# Minibinder contacts with the Bryobacterales tube protein Hcp

Target, the type VI secretion system tube protein Hcp from Bryobacterales: MGDIVMDIKNPKIEGDCAIQGHEKKIMIESISWGATASVATTGHGSGQTFGGTALGDIVLTKHADASSPKLFNHCANGKEIEEIEIMILASGKNMNQPIMTYKLSGVLVSGLSTGGGGGDGYLQETVSLAVRKMEMNYRQLDENGNFIDNFPATYDLKVMQAQ

Starting design, a 66-residue minibinder: GDPRPPEDRIYSLYFAVIRDPSLANKKRLARELRRHSLPGSEPEQLLAMQLAVRGIEVDFDEVLAQ

The two are predicted to dock like this:
Amino acid sequence: MGDIVMDIKNPKIEGDCAIQGHEKKIMIESISWGATASVATTGHGSGQTFGGTALGDIVLTKHADASSPKLFNHCANGKEIEEIEIMILASGKNMNQPIMTYKLSGVLVSGLSTGGGGGDGYLQETVSLAVRKMEMNYRQLDENGNFIDNFPATYDLKVMQAQ
Amino acid sequence: GDPRPPEDRIYSLYFAVIRDPSLANKKRLARELRRHSLPGSEPEQLLAMQLAVRGIEVDFDEVLAQ
Repeated sequence: MGDIVMDIKNPKIEGDCAIQGHEKKIMIESISWGATASVATTGHGSGQTFGGTALGDIVLTKHADASSPKLFNHCANGKEIEEIEIMILASGKNMNQPIMTYKLSGVLVSGLSTGGGGGDGYLQETVSLAVRKMEMNYRQLDENGNFIDNFPATYDLKVMQAQ
Repeated sequence: GDPRPPEDRIYSLYFAVIRDPSLANKKRLARELRRHSLPGSEPEQLLAMQLAVRGIEVDFDEVLAQ
């Protein structure tokens, strides 16, 4: 498994990434997120049913870089980022091609924390993202490292139900 | 007033509650939801659950009664 990079689009927010094909993107150390499905409560006389899924914040760790002040500004002012793409890159034959992608739409930077220490003089940051929509795609490789299929899924926070 | 479409207004108010879970912001979200959804509907239940996983409790009926 190769590196994780984040591409922030609209507004564009650049980092220090030097990976060929991903220059000025944001290097990510780890990504974590979870979804919680509700248990449907069908059979109640009230006629109420619910079978939705809640998506928690997407939590990222990274070293401080050129993106850090701008991410802090978005956290402080609450202005949305229209689109973020997070990519886990392949190694070997398909080096630097994404094998897992998360396309995030309508993004609030809901938290930013930072901590420093150690002898190397770098700062570690944790960034929390709340999203309206997340589209994920896994690219399957064959025995020779060629991409052979895609496995997409979408989470869309549906805030309206007409009928 | 706030421009259409209503869905974008609801998302914006939901994010406002995430940033500041005051009664005033909860009321704004609740009012906009009720213009477009019935009490206890799926959007209300989903948004309450979304806020609850973030540690923010909201009861839309109670909020609107205040």

Binder helix 1 lay across target Leu108, Arg132 and the Leu157–Met160 loop. Helix 3 shared that loop and also reached target Ser38, Phe50 and Thr53–Asp57. All structures and outcomes described here were computed, and no affinity was measured. Changed positions always belong to the binder.

## Helix 1 and the surface around target Leu108

Trial 1, R19A, removed an arginine that hydrogen-bonded to the backbone of target Cys75 and Ala76 and rested against Gly78 and Leu108. The change was predicted to be severely damaging. No reliable complex emerged, probably because alanine offers neither the reach nor the hydrogen-bond donors.

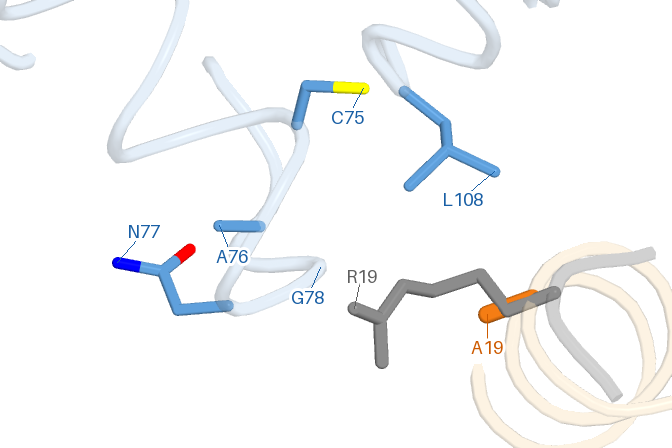
R19A near target Cys75, Ala76 and Leu108, with the old side chain gray, the new one orange and target residues blue. Only one of the repeated predictions is pictured each time, with dashes for its possible hydrogen bonds; only those that persist from model to model count as bonds in the text.

In trial 2, I18V shortened a side chain lying on target Leu108. The modelled interaction got weaker. Valine kept that contact, presumably with less surface, and binder Leu46 lost target Leu157.

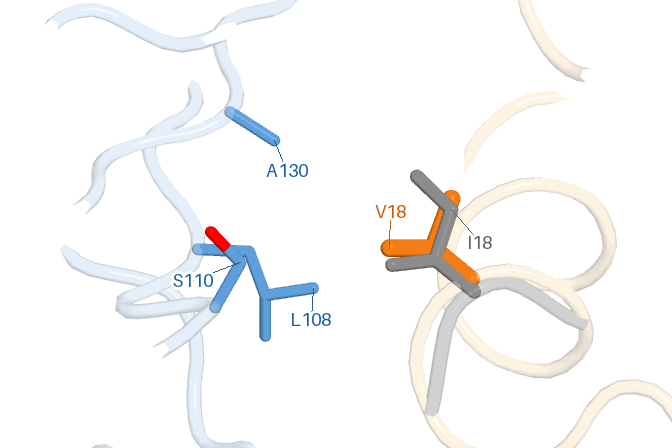
I18V beside target Leu108, Ser110 and Ala130.

Trial 3, F15V, removed a ring nestled among target Glu80, Gly106, Leu108, Ala130 and Arg132. The variant was far less likely to bind, by the model. Its placement was uncertain, suggesting that valine was too small for this broad site.

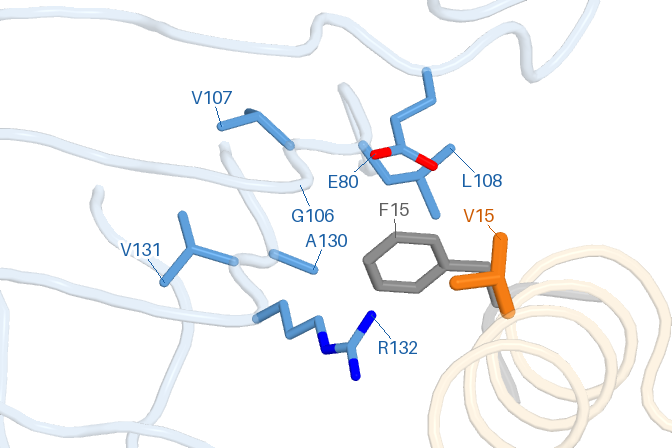
F15V among target Glu80, Leu108, Ala130 and Arg132.

## Target Asp57 and the Leu157–Val159 patch

Trial 4 combined I18Q/S37R/R54H. Ile18 had touched target Leu108, Ser37 had grazed Gln161, and Arg54 had formed a salt bridge with Asp57 and a hydrogen bond to the Leu55 backbone. The combination underperformed badly in silico. No dependable binding mode remained, and lost nonpolar contact or lost charge could each have contributed.

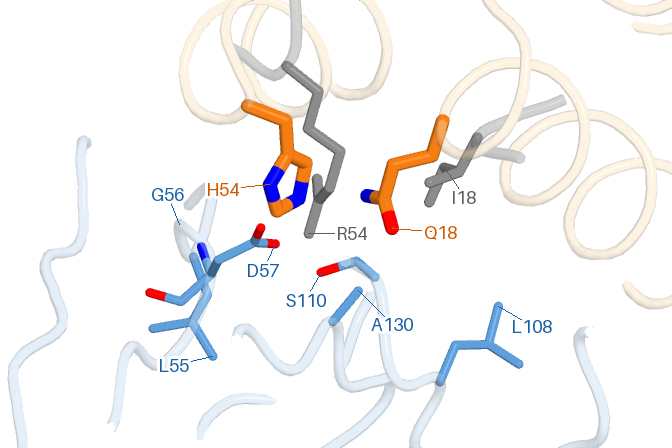
R54H and I18Q, with target Leu55, Asp57 and Leu108.

In trial 5, R54E alone reversed the charge facing target Asp57. This was predicted to diminish binding. Both the salt bridge and the backbone hydrogen bond disappeared, and the two neighbouring carboxylates probably repelled each other.

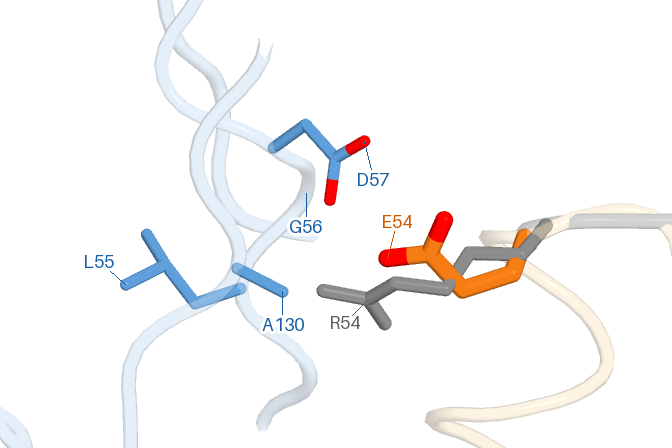
R54E beside target Leu55, Gly56 and Asp57.

Trial 6, Y11W/L46Y/L47N, altered three residues touching target Leu157. Tyr11 also bonded to its backbone and contacted Arg132 and Val159, while Leu47 shared Val159. The modelled interaction got much weaker, with no trustworthy arrangement of the chains. Two bulkier rings and a polar amide may have fitted this nonpolar patch poorly.

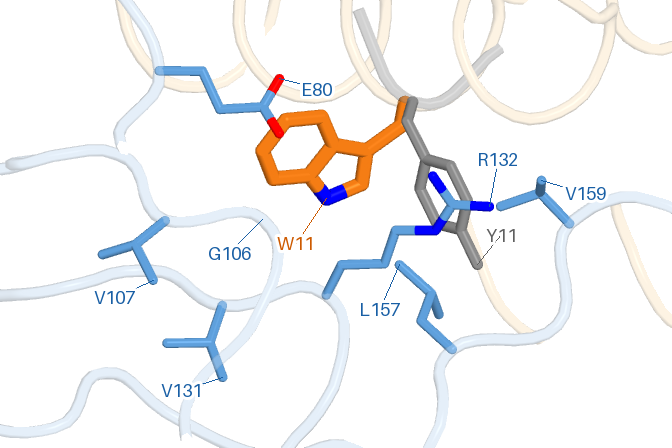
Y11W near target Arg132, Leu157 and Val159.

Trial 7, Y11F, removed only the hydroxyl from the ring bonded to the target Leu157 backbone. The change was predicted to be advantageous and was carried forward. Phenylalanine lost the hydrogen bond but still met Arg132, Leu157 and Val159. The contacts did not explain the gain, although burying the hydroxyl may have cost more than its bond repaid.

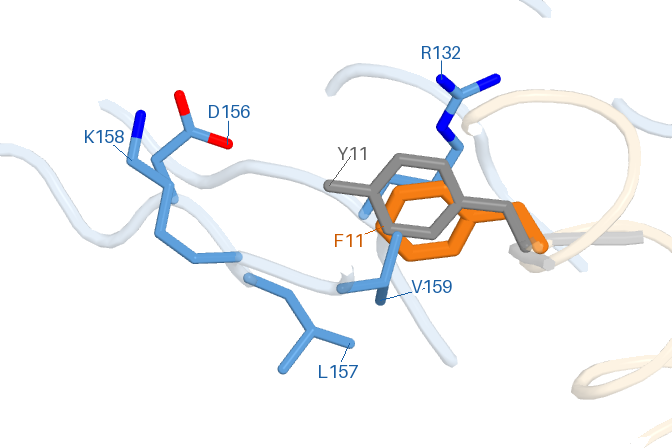
Y11F against target Arg132, Leu157 and Val159.

Trial 8 applied F11L/I18L/L46F to this new best design. Phe11 had touched target Arg132, Leu157 and Val159, Ile18 had touched Leu108, and Leu46 had touched Leu157. The set was predicted to diminish binding sharply. Leu11 lost Val159, Leu18 kept Leu108, and Phe46 additionally reached Val159 and Gln163. Binder Pro6 and Pro43 lost target Met160, so the larger ring may have displaced that loop, though its effect was not isolated.

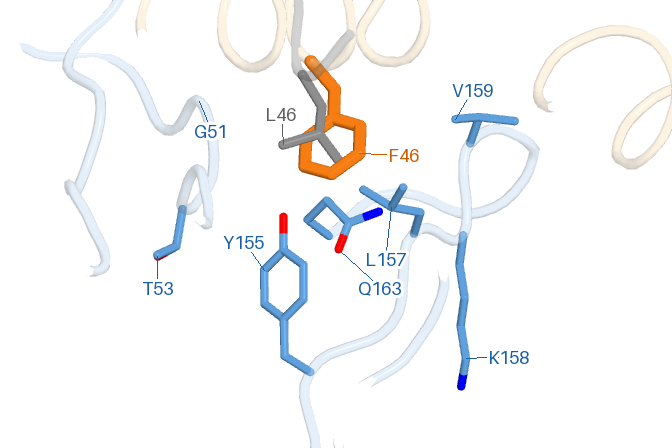
L46F near target Leu157, Val159 and Gln163.

## Helix 3 and the target loops around Ser38 and Ala54

In trial 9, E44D shortened a residue with no persistent target contact. The variant underperformed the best design so far in silico. Aspartate made no lasting contact either, but binder Pro6 and Pro43 again lost target Met160. The effect was perhaps indirect, since aspartate favors helices less than glutamate does.

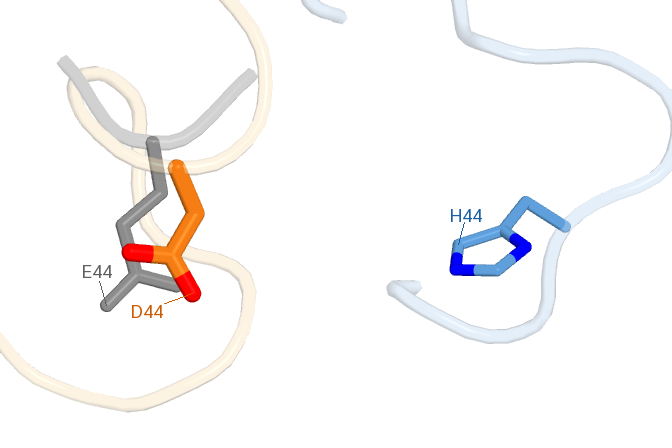
E44D, shown with target His44.

Trial 10 introduced F11L/L38P/M49F. Phe11 had rested on target Arg132, Leu157 and Val159, Leu38 had made a backbone hydrogen bond with Gln161, and Met49 had touched Ser38, Thr53 and Ala54. Together they were predicted to boost binding, and all three were retained. Leu11 kept all three partners here, and Pro38 had no stable contact. Phe49 added target Thr36, Ala37 and Phe50, while binder Ser12 gained a hydrogen bond to Arg132. The ring's wider coverage was a plausible cause, but it was not tested alone.

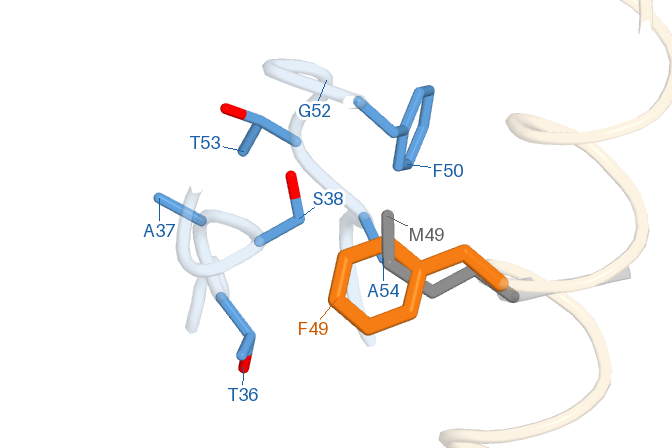
M49F among target Thr36, Ser38, Phe50 and Ala54.

Trial 11 made L11I/R19M/Q45S. Leu11 had contacted target Arg132, Leu157 and Val159, Arg19 had bonded to the Cys75 and Ala76 backbone, and Gln45 had touched Phe50. By the model, binding became much less likely. Ile11 preserved its contacts, Ser45 lost Phe50, and Met19 kept only Leu108. Together with R19A, this suggested that the arginine's hydrogen bonds mattered, although the other changes may have contributed.

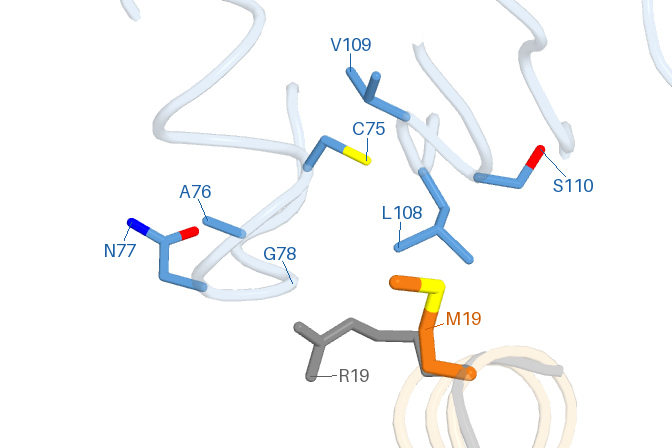
R19M near target Cys75, Ala76 and Leu108.

In trial 12, Q50E replaced a glutamine that lay against target Ala54 and Leu157 and hydrogen-bonded to Tyr155 and the Leu55 backbone. The variant outperformed its parent in silico and became the best design so far. Glutamate kept these contacts and added a bond to the Gly56 backbone, which binder Arg54 now engaged too. A carboxylate can accept hydrogen bonds through both oxygens, which probably suited the loop's backbone NH groups.

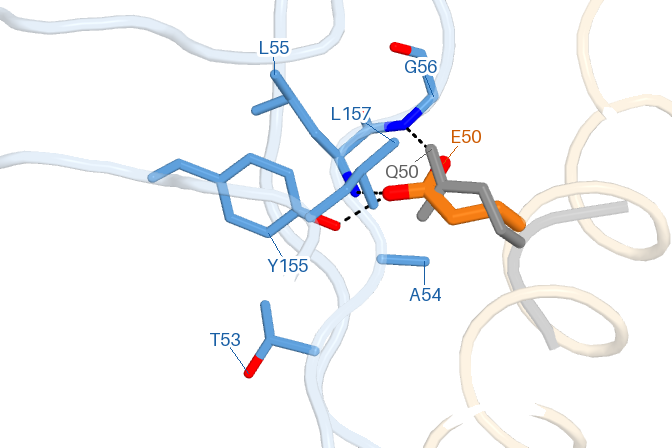
Q50E beside target Leu55, Gly56 and Tyr155.

Trial 13, Q45W, enlarged a residue touching target Phe50. The modelled interaction weakened. Tryptophan met Ser38, Gly51 and Gly52 instead, and binder Glu42 gained a salt bridge to Lys158. However, binder Asp8 lost its salt bridge to Arg132, and Leu11 lost Leu157 and Val159, suggesting that the bulk had shifted the binder.

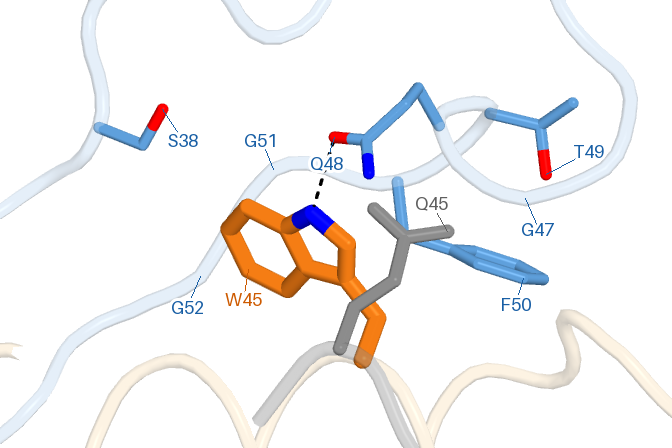
Q45W near target Ser38, Phe50, Gly51 and Gly52.

## Target Val159 and the Leu55–Asp57 backbone

In trial 14, I10T placed a smaller, polar residue where isoleucine had covered target Val159. It was predicted to be damaging. Threonine touched Gln161 instead, binder Leu11 lost Val159, and Pro6 and His36 lost Met160. New contacts with target Lys158 apparently did not compensate for the lost nonpolar packing.

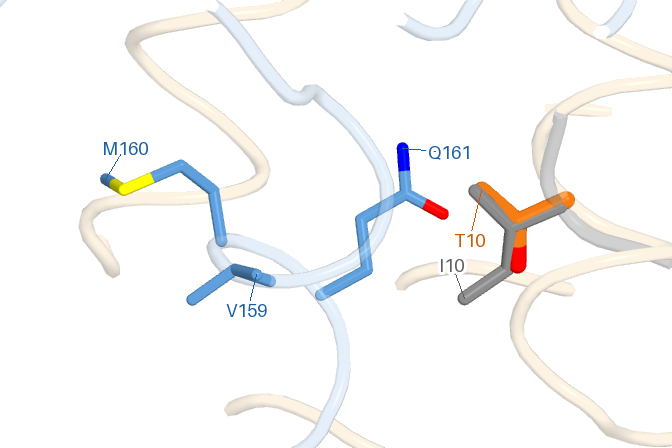
I10T beside target Val159, Met160 and Gln161.

Trial 15 combined F49L/E50D/R54W. Phe49 had spanned target Thr36–Ser38, Phe50, Thr53 and Ala54, Glu50 had bonded to Leu55, Gly56 and Tyr155, and Arg54 had paired with Asp57. The variant fell far behind in silico and could not be placed reliably. Reduced coverage, a shorter acid and a missing positive charge were all possible causes.

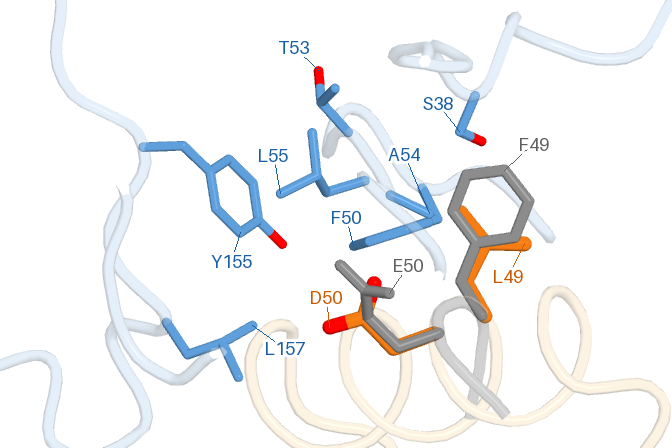
F49L and E50D laid onto the earlier design's pose, with target Phe50, Ala54, Leu55 and Tyr155.

Trial 16, I10Q, exchanged the isoleucine on target Val159 for a longer polar side chain. The design was less likely to bind, by the model. Glutamine only brushed Gln161, and the Val159 and Met160 contacts lost with threonine were lost again. Both results pointed to a preference for nonpolar character here.

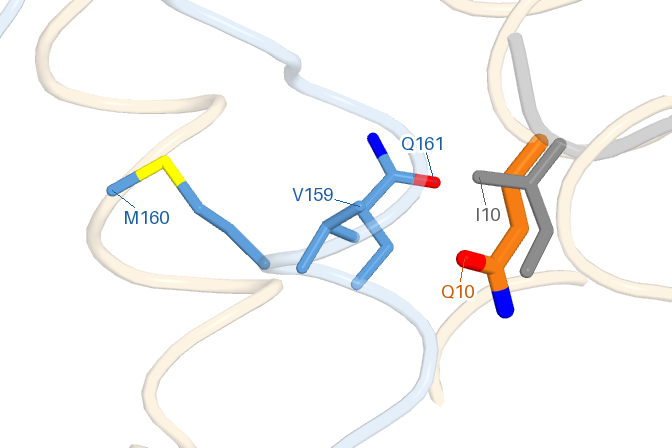
I10Q near target Val159, Met160 and Gln161.

In trial 17, E50L removed the carboxylate bonded to target Tyr155 and the Leu55 and Gly56 backbone. This was predicted to diminish binding greatly. No convincing complex was found, probably because leucine, though similar in size, cannot satisfy those polar groups.

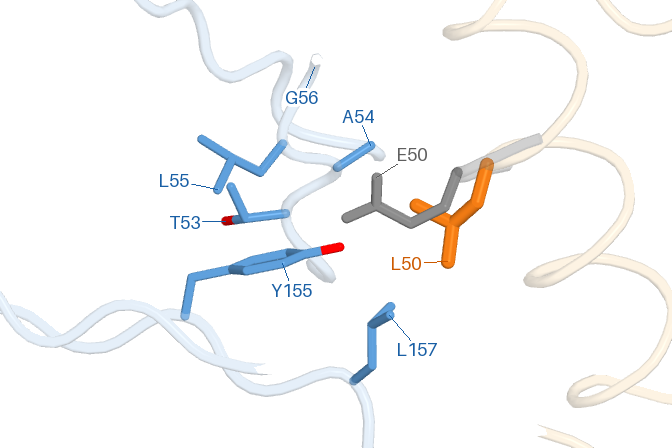
E50L beside target Leu55, Gly56 and Tyr155.

## The resulting interface

The best design overall came from trial 12 and carried Y11L/L38P/M49F/Q50E relative to the start. It far outperformed the starting design in silico, and its interface was predicted with confidence.

Final sequence: GDPRPPEDRILSLYFAVIRDPSLANKKRLARELRRHSPPGSEPEQLLAFELAVRGIEVDFDEVLAQ

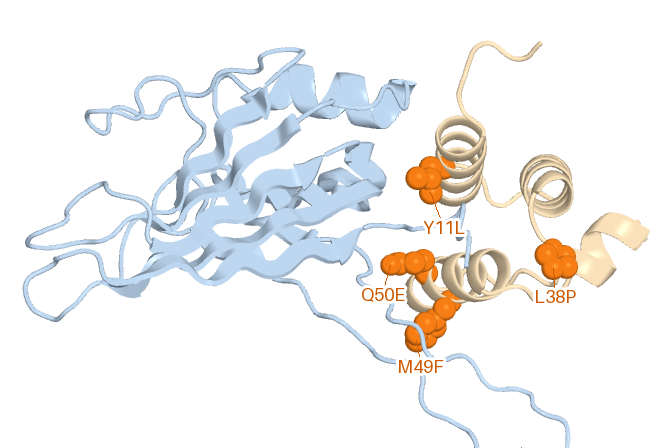
The final complex, with the target pale blue, the binder pale orange and side chains differing from the start as orange spheres.

On helix 1, the predictions favored Phe15 between target Leu108 and Arg132, with Ile18 on Leu108 and Arg19 donating hydrogen bonds to the Cys75–Ala76 backbone. The target's Leu157–Val159 patch favored nonpolar partners: isoleucine at binder position 10 and phenylalanine or leucine at 11, with Leu46 and Leu47 left in place.

On helix 3, they favored an acceptor at position 50, preferably glutamate, for the target's Leu55–Gly56 backbone and Tyr155, and arginine at 54 opposite Asp57. A broad ring at 49 belonged to a favorable combination. They disfavored smaller residues at 15, 18 and 19, polar residues at 10, aspartate at 44, tryptophan at 45, leucine at 50 and an acid at 54.